The target was a bacterial protein containing a DUF4145 domain, a domain of unknown function. Its site was a largely helical surface, with nonpolar side chains lying among charged and polar ones.

Target sequence: MTEVAEVSGEQIKAEVLARLDQYKDLSMFEQYAIFMGKAQILEFGLKGLLARKFNVSHEEMERWTLGKTKNEIRDRGLRPDFIRLLESVVEHRNNMAHEFLANTATTHSIAKFSDRKLHGELFRALYEIEQIIILHDWFEVNDGWRPRA

Starting binder sequence: QFTEEEREWALLRAIRKAVSFLIKQARREGNSSSFSRLLTRKFDEEFIKVIKQFREAFKNGDFDFDF

The predicted pose of the binder on its target:
């Protein structure tokens, strides 16, 4: 462990904004697609954490969604600050999925964003998933996952 | 010509396939911490590249659309 740096709120914010700037020329649906891909990667990363730290079998976790995976990590008491952010990300994912089903039924488009609330929710979801990815990486590199006794 | 909904589903599927490929590669490396590497900034460029390639495939009609 050559360096254990404190991750400041200002460093996280700057990094998140830099990542979001890369998406500025993408359509809203393309940004949603990135969010969904990163959510899938996060899900597998969290399953890996459960396997390594809590010896949960991969067979048991195969059908778990991100939300189920979150609940299992929460129930094991891992870092409440990370869990709060993860809960928010999962809520955004679920809300957007429900809104997209409604959009499909009325517009024949998954991601026709006619609702200003849905547009705002996508921005927050992108911000939060980038934030949680930075924290996940920091905890993996710095062995920051250790549960309380 | 593909409907807007069909294009949207195809893009989501293309992203899912890209993620599955990255995960498969990480598992072959046998490193449990490799999943954190999948979340790094360098994969942002890969996602944007996939999206741009997808745009070109649909514009040119060359995309092999499976569902």
């Amino acid at each position: 462990m050559t360096e254990v740096a404190e991750v400041s709120g200002e460093q996280i914010k700057a990094e998140v904004l830099a990542r979001l700037d890369q998406y500025k020329d993408l359509s809203m649906f393309e940004q949603y697609a990135i969010f969904m891909g990163k959510a899938q990667i996060l899900e597998f990363g969290l399953k890996g954490l459960l396997a390594r730290k809590f010896n949960v079998s991969h067979e048991e976790m195969e059908r778990w969604t991100l939300g189920k995976t979150k609940n299992e990590i929460r129930d094991r008491g891992l870092r409440p600050d990370f869990i709060r952010l993860l809960e928010s990300v999962v809520e955004h994912r679920n809300n957007m999925a429900h809104e997209f089903l409604a959009n499909t039924a009325t517009t024949h488009s998954i991601a026709k964003f006619s609702d200003r609330k849905l547009h705002g929710e996508l921005f927050r979801a992108l911000y939060e998933i980038e934030q949680i990815i930075i924290l996940h990486d920091w905890f993996e590199v710095n062995d920051g996952w250790r549960p309380r006794a | 010509q593909f409907t807007e909904e069909e294009r949207e589903w195809a893009l989501l599927r293309a992203i899912r396939k890209a993620v599955s490929f990255l995960i498969k590669q990480a598992r072959r490396e046998g490193n449990s911490s490799s999943f954190s590497r999948l979340l790094t900034r360098k994969f942002d460029e890969e996602f944007i590249k996939v999206i741009k390639q997808f745009r070109e495939a649909f514009k040119n009609g060359d995309f092999d659309f499976d569902f």

The 67-residue minibinder met the site with two helices joined by a loop. All structures and binding outcomes here were computed, and none was measured. Each variant was built on the incumbent, the best design up to that point, and compared with it.

## Variant 1

Binding-wise, the E8D + W9Y + R55M variant was predicted to be severely impaired. In the starting binder, Glu8 hydrogen-bonded to target Ser109 and the Ile110 backbone, Trp9 lay against target Ile110, and Arg55 formed a salt bridge with target Glu30. Aspartate has less reach than glutamate, and methionine has no charge, so both ends of the interface may have suffered. The variant could not be placed reliably, leaving its contacts unknown.

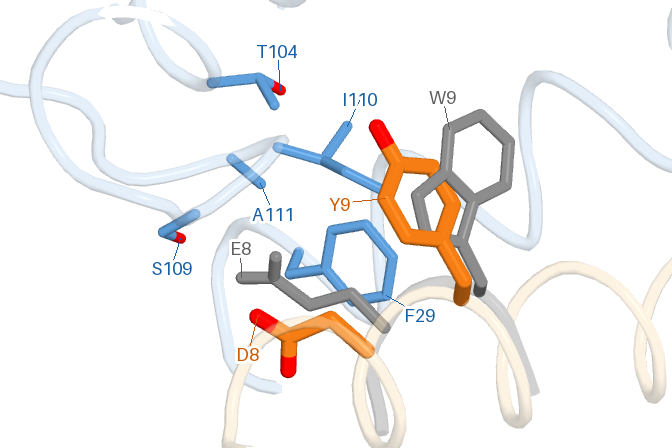
E8D and W9Y laid onto the earlier pose near target Phe29, Ser109 and Ile110, with old side chains gray, new ones orange and target residues blue. Throughout, dashed lines are the polar contacts of just the one model drawn; the text goes by what most predictions agree on, which may be fewer bonds.

## Variant 2

According to the structural model, L39F + R55E decreased binding. On helix 2, Leu39 had touched target Ile41 and His136, whereas Phe39 met target Lys38, Ile41 and Ile133. Glu55 put a negative charge beside target Glu30, plausibly turning attraction into repulsion. The binder shifted, and its Glu8 lost both hydrogen bonds.

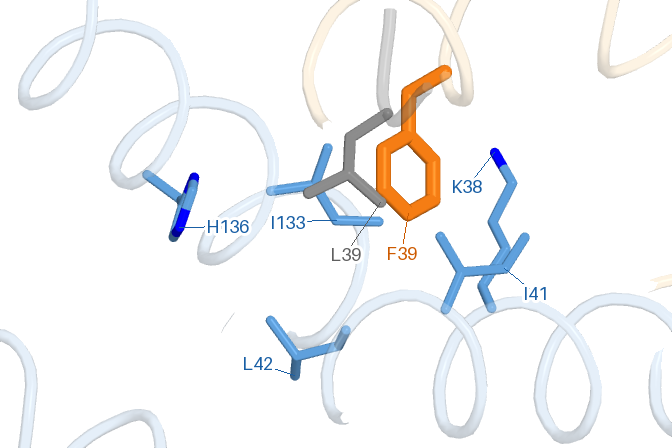
L39F near target Lys38, Ile41, Ile133 and His136.

## Variant 3

Under D44K + E45L + I51V, predicted binding was worse. Binder Asp44 had paired with target Lys38, despite lying near the like-charged target Glu130, and Lys44 found no lasting partner. The shorter Val51 kept target Glu30 and Ile34 but no longer reached Leu26. Binder position 45 had no stable contact before or after, so the other two changes were the likelier causes.

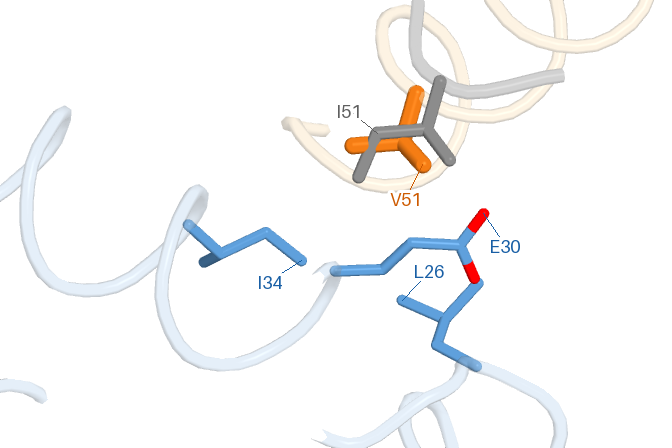
I51V near target Leu26, Glu30 and Ile34.

## Variant 4

S36M + R37S brought predicted binding up against the incumbent. Both original residues, at the start of helix 2, had only grazed the target. Met36 rested against target Leu42, Gly45, Ile133 and His136, and its backbone hydrogen-bonded to target Asp137. Ser37 bonded to the same aspartate through both backbone and side chain.

A flexible nonpolar side chain beside a small hydrogen-bond donor seemed to suit this mixed patch, though their contributions could not be separated. This variant became the incumbent.

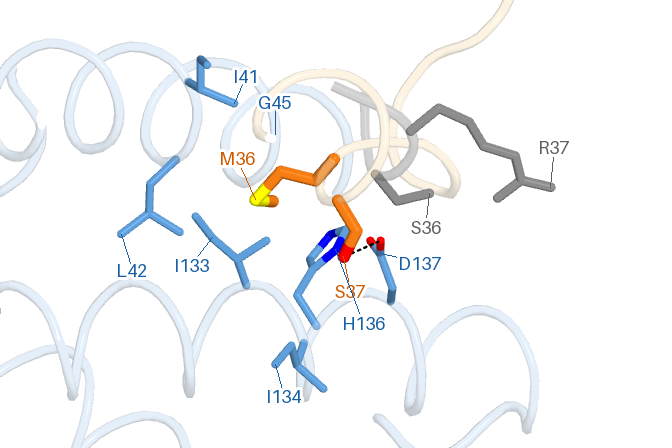
S36M and R37S near target Leu42, Gly45, Ile133, His136 and Asp137.

## Variant 5

F35L + R41S + R55F was expected to weaken binding greatly. In the binder's loop, Leu35 touched target Phe44 just as Phe35 had. Ser41 removed a positive charge from near target Arg19 but made no contact of its own. Phe55 lay against target Phe29 and Glu30, which probably did not make up for the salt bridge. The pose moved, and binder Glu5 and Glu8 lost contacts.

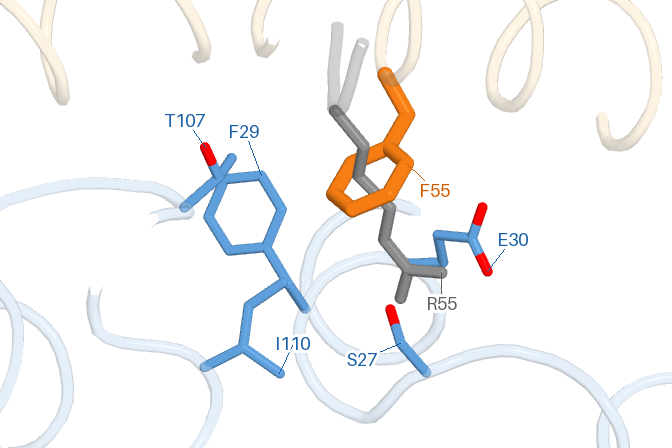
R55F near target Phe29 and Glu30, with the old binder laid onto the new pose.

## Variant 6

The I23H + R55Y variant was predicted to be badly impaired. On helix 1, His23 kept the contact that Ile23 had with target Phe44, though with a more polar side chain. Tyr55 gave up the salt bridge to target Glu30 and found nothing in its place. Again the binder shifted, and its Glu5 left target Thr104 and His108.

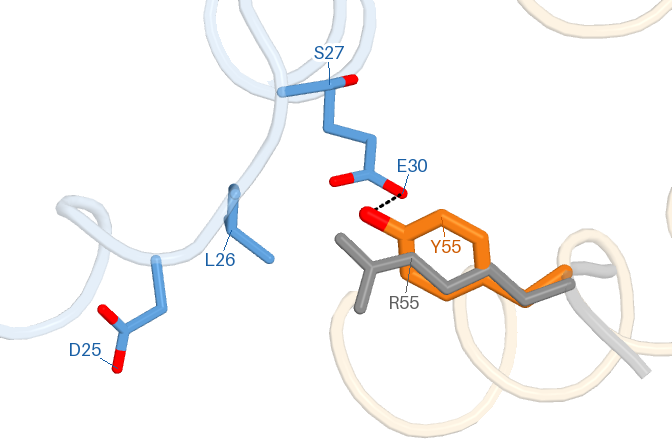
R55Y near target Asp25, Leu26 and Glu30.

## Variant 7

In the model, E5Y + I23F decreased binding. Tyr5 exchanged the glutamate's contacts with target Thr104 and His108 for one with Ala105, and binder Glu8 came away from target Ser109. Phe23 reached target Gln40 and Ile41 as well as Phe44. The losses early in helix 1 may have outweighed that broader packing.

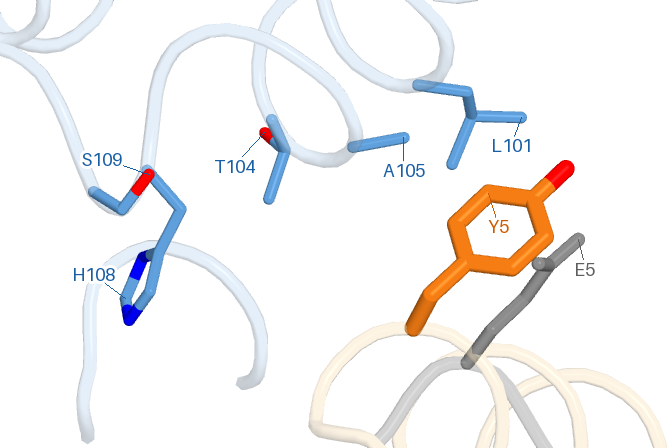
E5Y near target Thr104, Ala105 and His108.

## Variant 8

Under L12A + R41N + F43L, predicted binding was far worse. Binder Leu12 had covered target Phe29 and Ala33, but Ala12 reached only Phe29. Asn41 merely brushed target Arg19, and Leu43 kept the phenylalanine's partners, target Ile34, Gly37, Lys38 and Ile41. Shrinking two nonpolar side chains may have loosened the fit, and binder Glu5 and Glu8 also lost contacts.

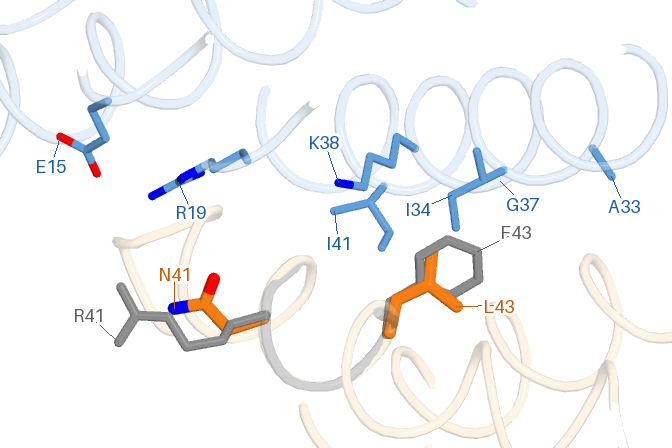
F43L and R41N near target Arg19, Ile34, Gly37, Lys38 and Ile41.

## Variant 9

E5K + F54W raised predicted binding over the incumbent. On helix 2, Phe54 had made no lasting contact, while the larger Trp54 lay against target Glu30. Lys5 gave up target Thr104 and His108 and only skimmed Phe100, Leu101 and Ala102. Binder Val19 regained target Ile41, but binder Glu8 lost its hydrogen bonds to target Ser109 and Ile110.

The new tryptophan contact may have helped, although this mix of gains and losses did not clearly explain the result. Both substitutions were carried forward.

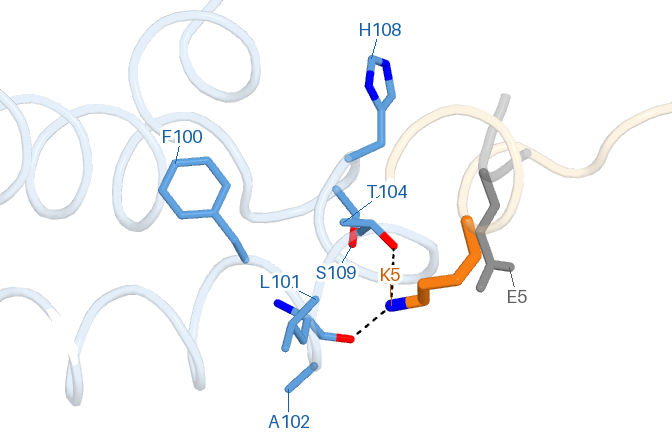
E5K near target Phe100, Leu101, Ala102, Thr104 and His108.

## Variant 10

E8F + S20Y was expected to weaken binding sharply. Binder Glu8 had touched only target Phe29, and Phe8 added Tyr32, Phe100 and Thr104. However, binder Leu11 and Leu12 both lost target Phe29, suggesting that the new ring had displaced them. Tyr20 also forfeited the serine's hydrogen bond to target Gln40. Extra contacts at one position could thus come at the neighbors' expense.

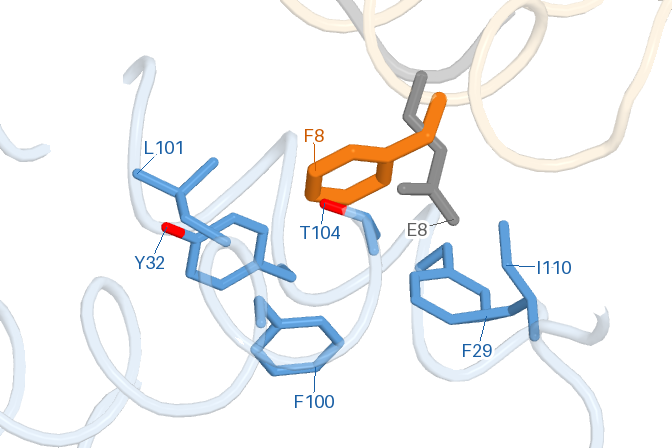
E8F near target Phe29, Tyr32, Phe100 and Thr104.

## Variant 11

Binding-wise, the E8Q + V19A variant was essentially unchanged in the prediction. Gln8 still rested on target Phe29, suggesting that this contact needed no charge. Ala19 kept target Gln40 but lost Gly37 and Ile41. New contacts from binder Ile15, Ile23 and Ala26 along helix 1 may have compensated. The incumbent was retained.

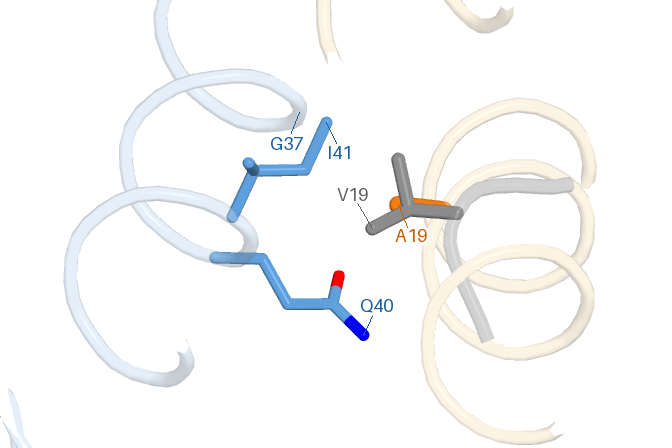
V19A near target Gly37, Gln40 and Ile41.

## Variant 12

According to the model, K5Y + F47K + R55W decreased binding. Tyr5 gained contacts with target Thr104 and Ile110, but helix 2 lost several. Binder Phe47 had lain on target Leu26 and Ile34, nonpolar partners that Lys47 did not engage. Trp55 scarcely touched target Glu30, and binder Ile51 and Trp54 lost that residue too. These losses probably outweighed the gain.

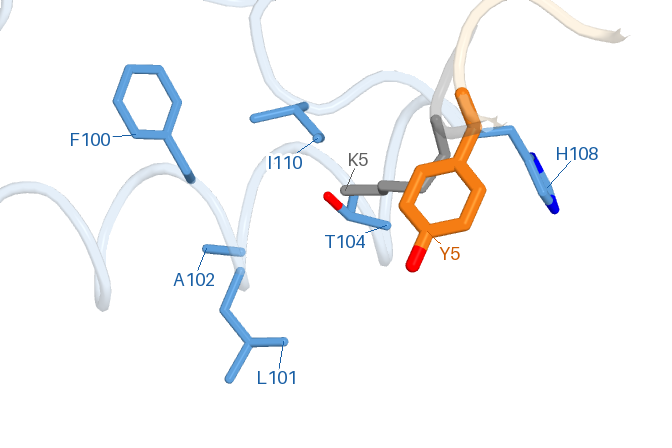
K5Y near target Phe100, Thr104 and Ile110.

## Variant 13

Under S34F + M36K, predicted binding was about the same. In the loop, Ser34 had only grazed the target, whereas Phe34 lay against target Phe44 and Gly45. Lys36 lost all the methionine's contacts, and binder Ser37 let go of target Asp137. The binder shifted and formed hydrogen bonds to target Arg19 and Gln22. A different arrangement apparently balanced the losses, and the incumbent stayed.

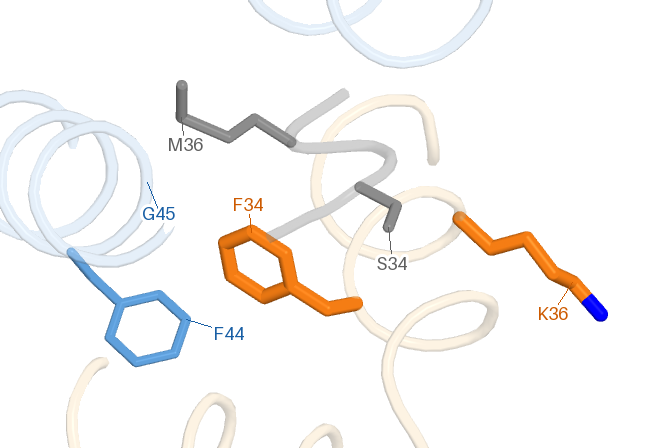
M36K and S34F near target Phe44 and Gly45, with the old binder laid onto the new pose.

## Variant 14

L12G + S37N sent predicted binding far below the incumbent's. Binder Leu12 had packed against target Phe29, Tyr32 and Ala33, and Gly12 touched none of them. Asn37 kept the backbone bond to target Asp137, while its side chain hydrogen-bonded to target Arg19 instead. Glycine was the likelier cause, since it removes a nonpolar side chain and tends to destabilize helices. Binder Ser20 also lost its bond to target Gln40.

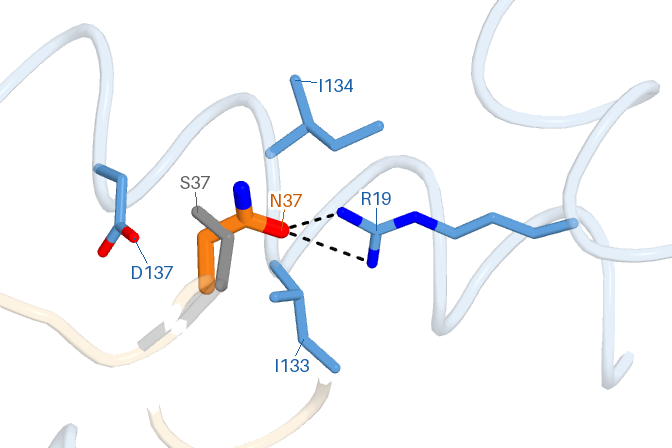
S37N near target Arg19 and Asp137.

## Variant 15

L11I + R16L + R55Q was expected to weaken binding greatly. Binder Leu11 had touched target Phe29, Glu30 and Ala33, but isoleucine, which branches closer to the backbone, only brushed Glu30. Position 16 remained marginal to target Gln40. Gln55 replaced the salt bridge to target Glu30 with a hydrogen bond, and binder Trp54 lost its contact there. Both shape and charge may have mattered.

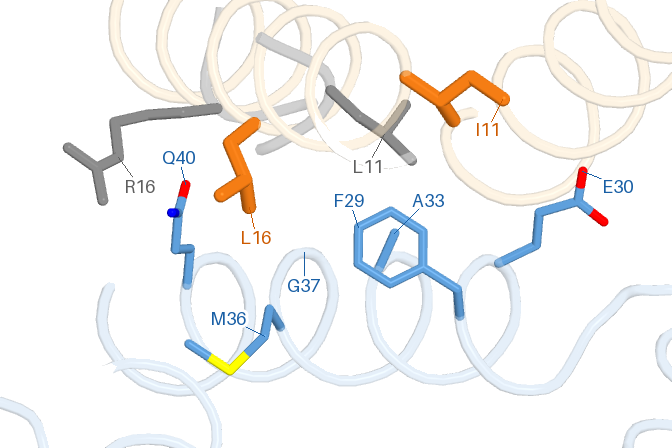
L11I and R16L near target Phe29, Glu30, Ala33 and Gln40.

## Variant 16

The I15L + V19Y + I51P variant was predicted to be severely impaired. Binder Ile15 had skimmed target Ala33 and Gly37, Val19 had sat against target Gly37, Gln40 and Ile41, and Ile51 had touched target Glu30. No reliable pose emerged to show new contacts. Tyrosine may have been too large for its place, and proline, lacking a backbone NH, may have disrupted helix 2.

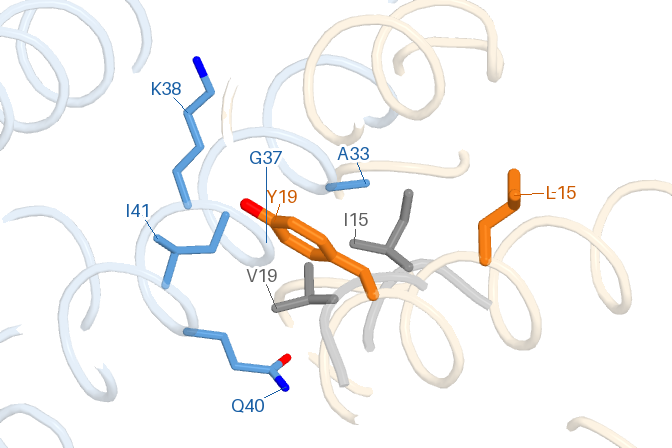
V19Y and I15L laid onto the earlier pose near target Ala33, Gly37, Gln40 and Ile41.

## Variant 17

In the model, L11D + F35L + F47P decreased binding drastically. Again the binder could not be placed with confidence. Asp11 put a negative charge where leucine had touched target Phe29, Glu30 and Ala33. Pro47 removed the ring that covered target Leu26 and Ile34, and risked kinking helix 2. Either could have sufficed, so little could be inferred about binder Phe35, which had contacted target Asp137 and Val141.

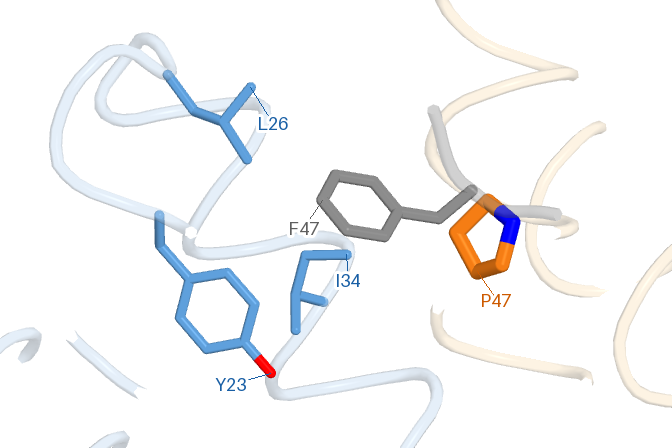
F47P near target Tyr23, Leu26 and Ile34.

## Variant 18

Under K5I + R27W, predicted binding was largely unaffected. Binder Lys5 had been at the very edge of the interface, and Ile5 made no stable contact. Trp27 kept the arginine's contact with target Phe44 and added His58, while binder Leu11 lost target Glu30. These small changes may have offset one another, and neither substitution was kept.

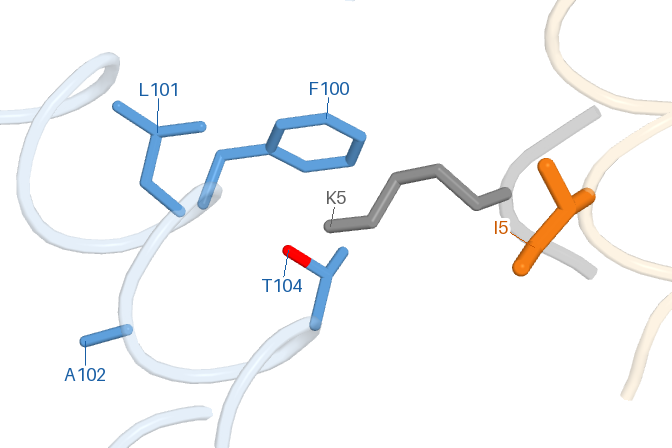
K5I near target Phe100, Leu101 and Ala102.

## Variant 19

V19A + S20N + T40Q moved predicted binding up against the incumbent. Ala19 kept target Gln40 and Ile41, and Asn20 preserved the serine's hydrogen bond to target Gln40. On helix 2, binder Gln40 retained the threonine's packing on target Ile41 and Ile133, and its longer side chain added hydrogen bonds to the side chain and backbone of target Lys38. Binder Ile15 and Ile23 gained contacts, although binder Asp44 lost a bond to target Tyr23.

V19A had already appeared in a neutral variant, which made the bonds to target Lys38 an appealing but unproven explanation. All three substitutions were kept.

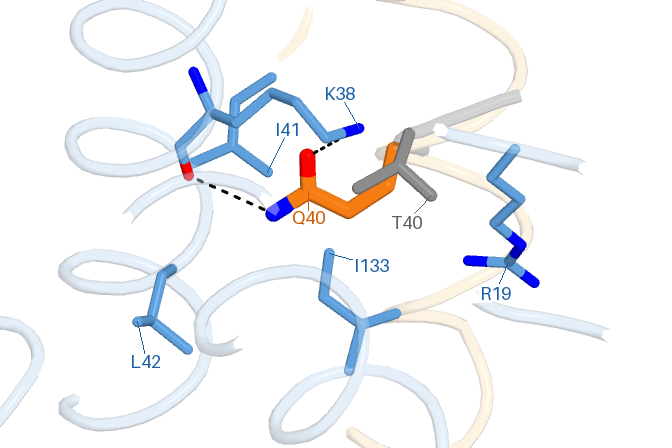
T40Q near target Lys38, Ile41 and Ile133.

## What the target wanted

The best design was variant 19, carrying E5K + V19A + S20N + S36M + R37S + T40Q + F54W. It had a confidently modelled interface and far better predicted binding than the start.

Final binder sequence: QFTEKEREWALLRAIRKAANFLIKQARREGNSSSFMSLLQRKFDEEFIKVIKQWREAFKNGDFDFDF

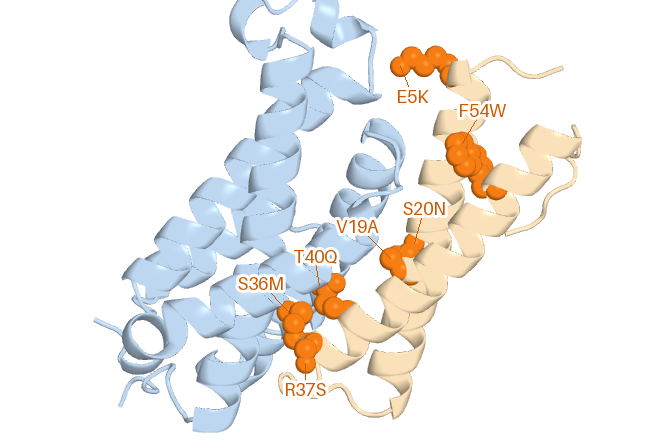
The final complex, with the target pale blue, the binder pale orange and side chains that differ from the start as orange spheres.

Since every variant combined substitutions, the preferences at single positions remained inferences. On helix 1, the predictions favored leucine at binder positions 11 and 12, over target Phe29 and Ala33. They also favored a small residue at 19, a compact hydrogen-bonding residue at 20 for target Gln40, and isoleucine at 23 against target Phe44.

On helix 2, they favored Met36 by target Leu42, Ser37 bonded to target Asp137, and Gln40 and Asp44 as partners for target Lys38. Binder Phe43 and Phe47 supplied nonpolar cover for target Ile34. Binder Ile51, Trp54 and Arg55 gathered around target Glu30, and every variant that replaced Arg55 fared worse.

The predictions therefore argued against removing that positive charge, shrinking or charging the helix 1 leucines, placing bulky rings at binder positions 8, 19 or 20, and putting glycine or proline into the contacting helices.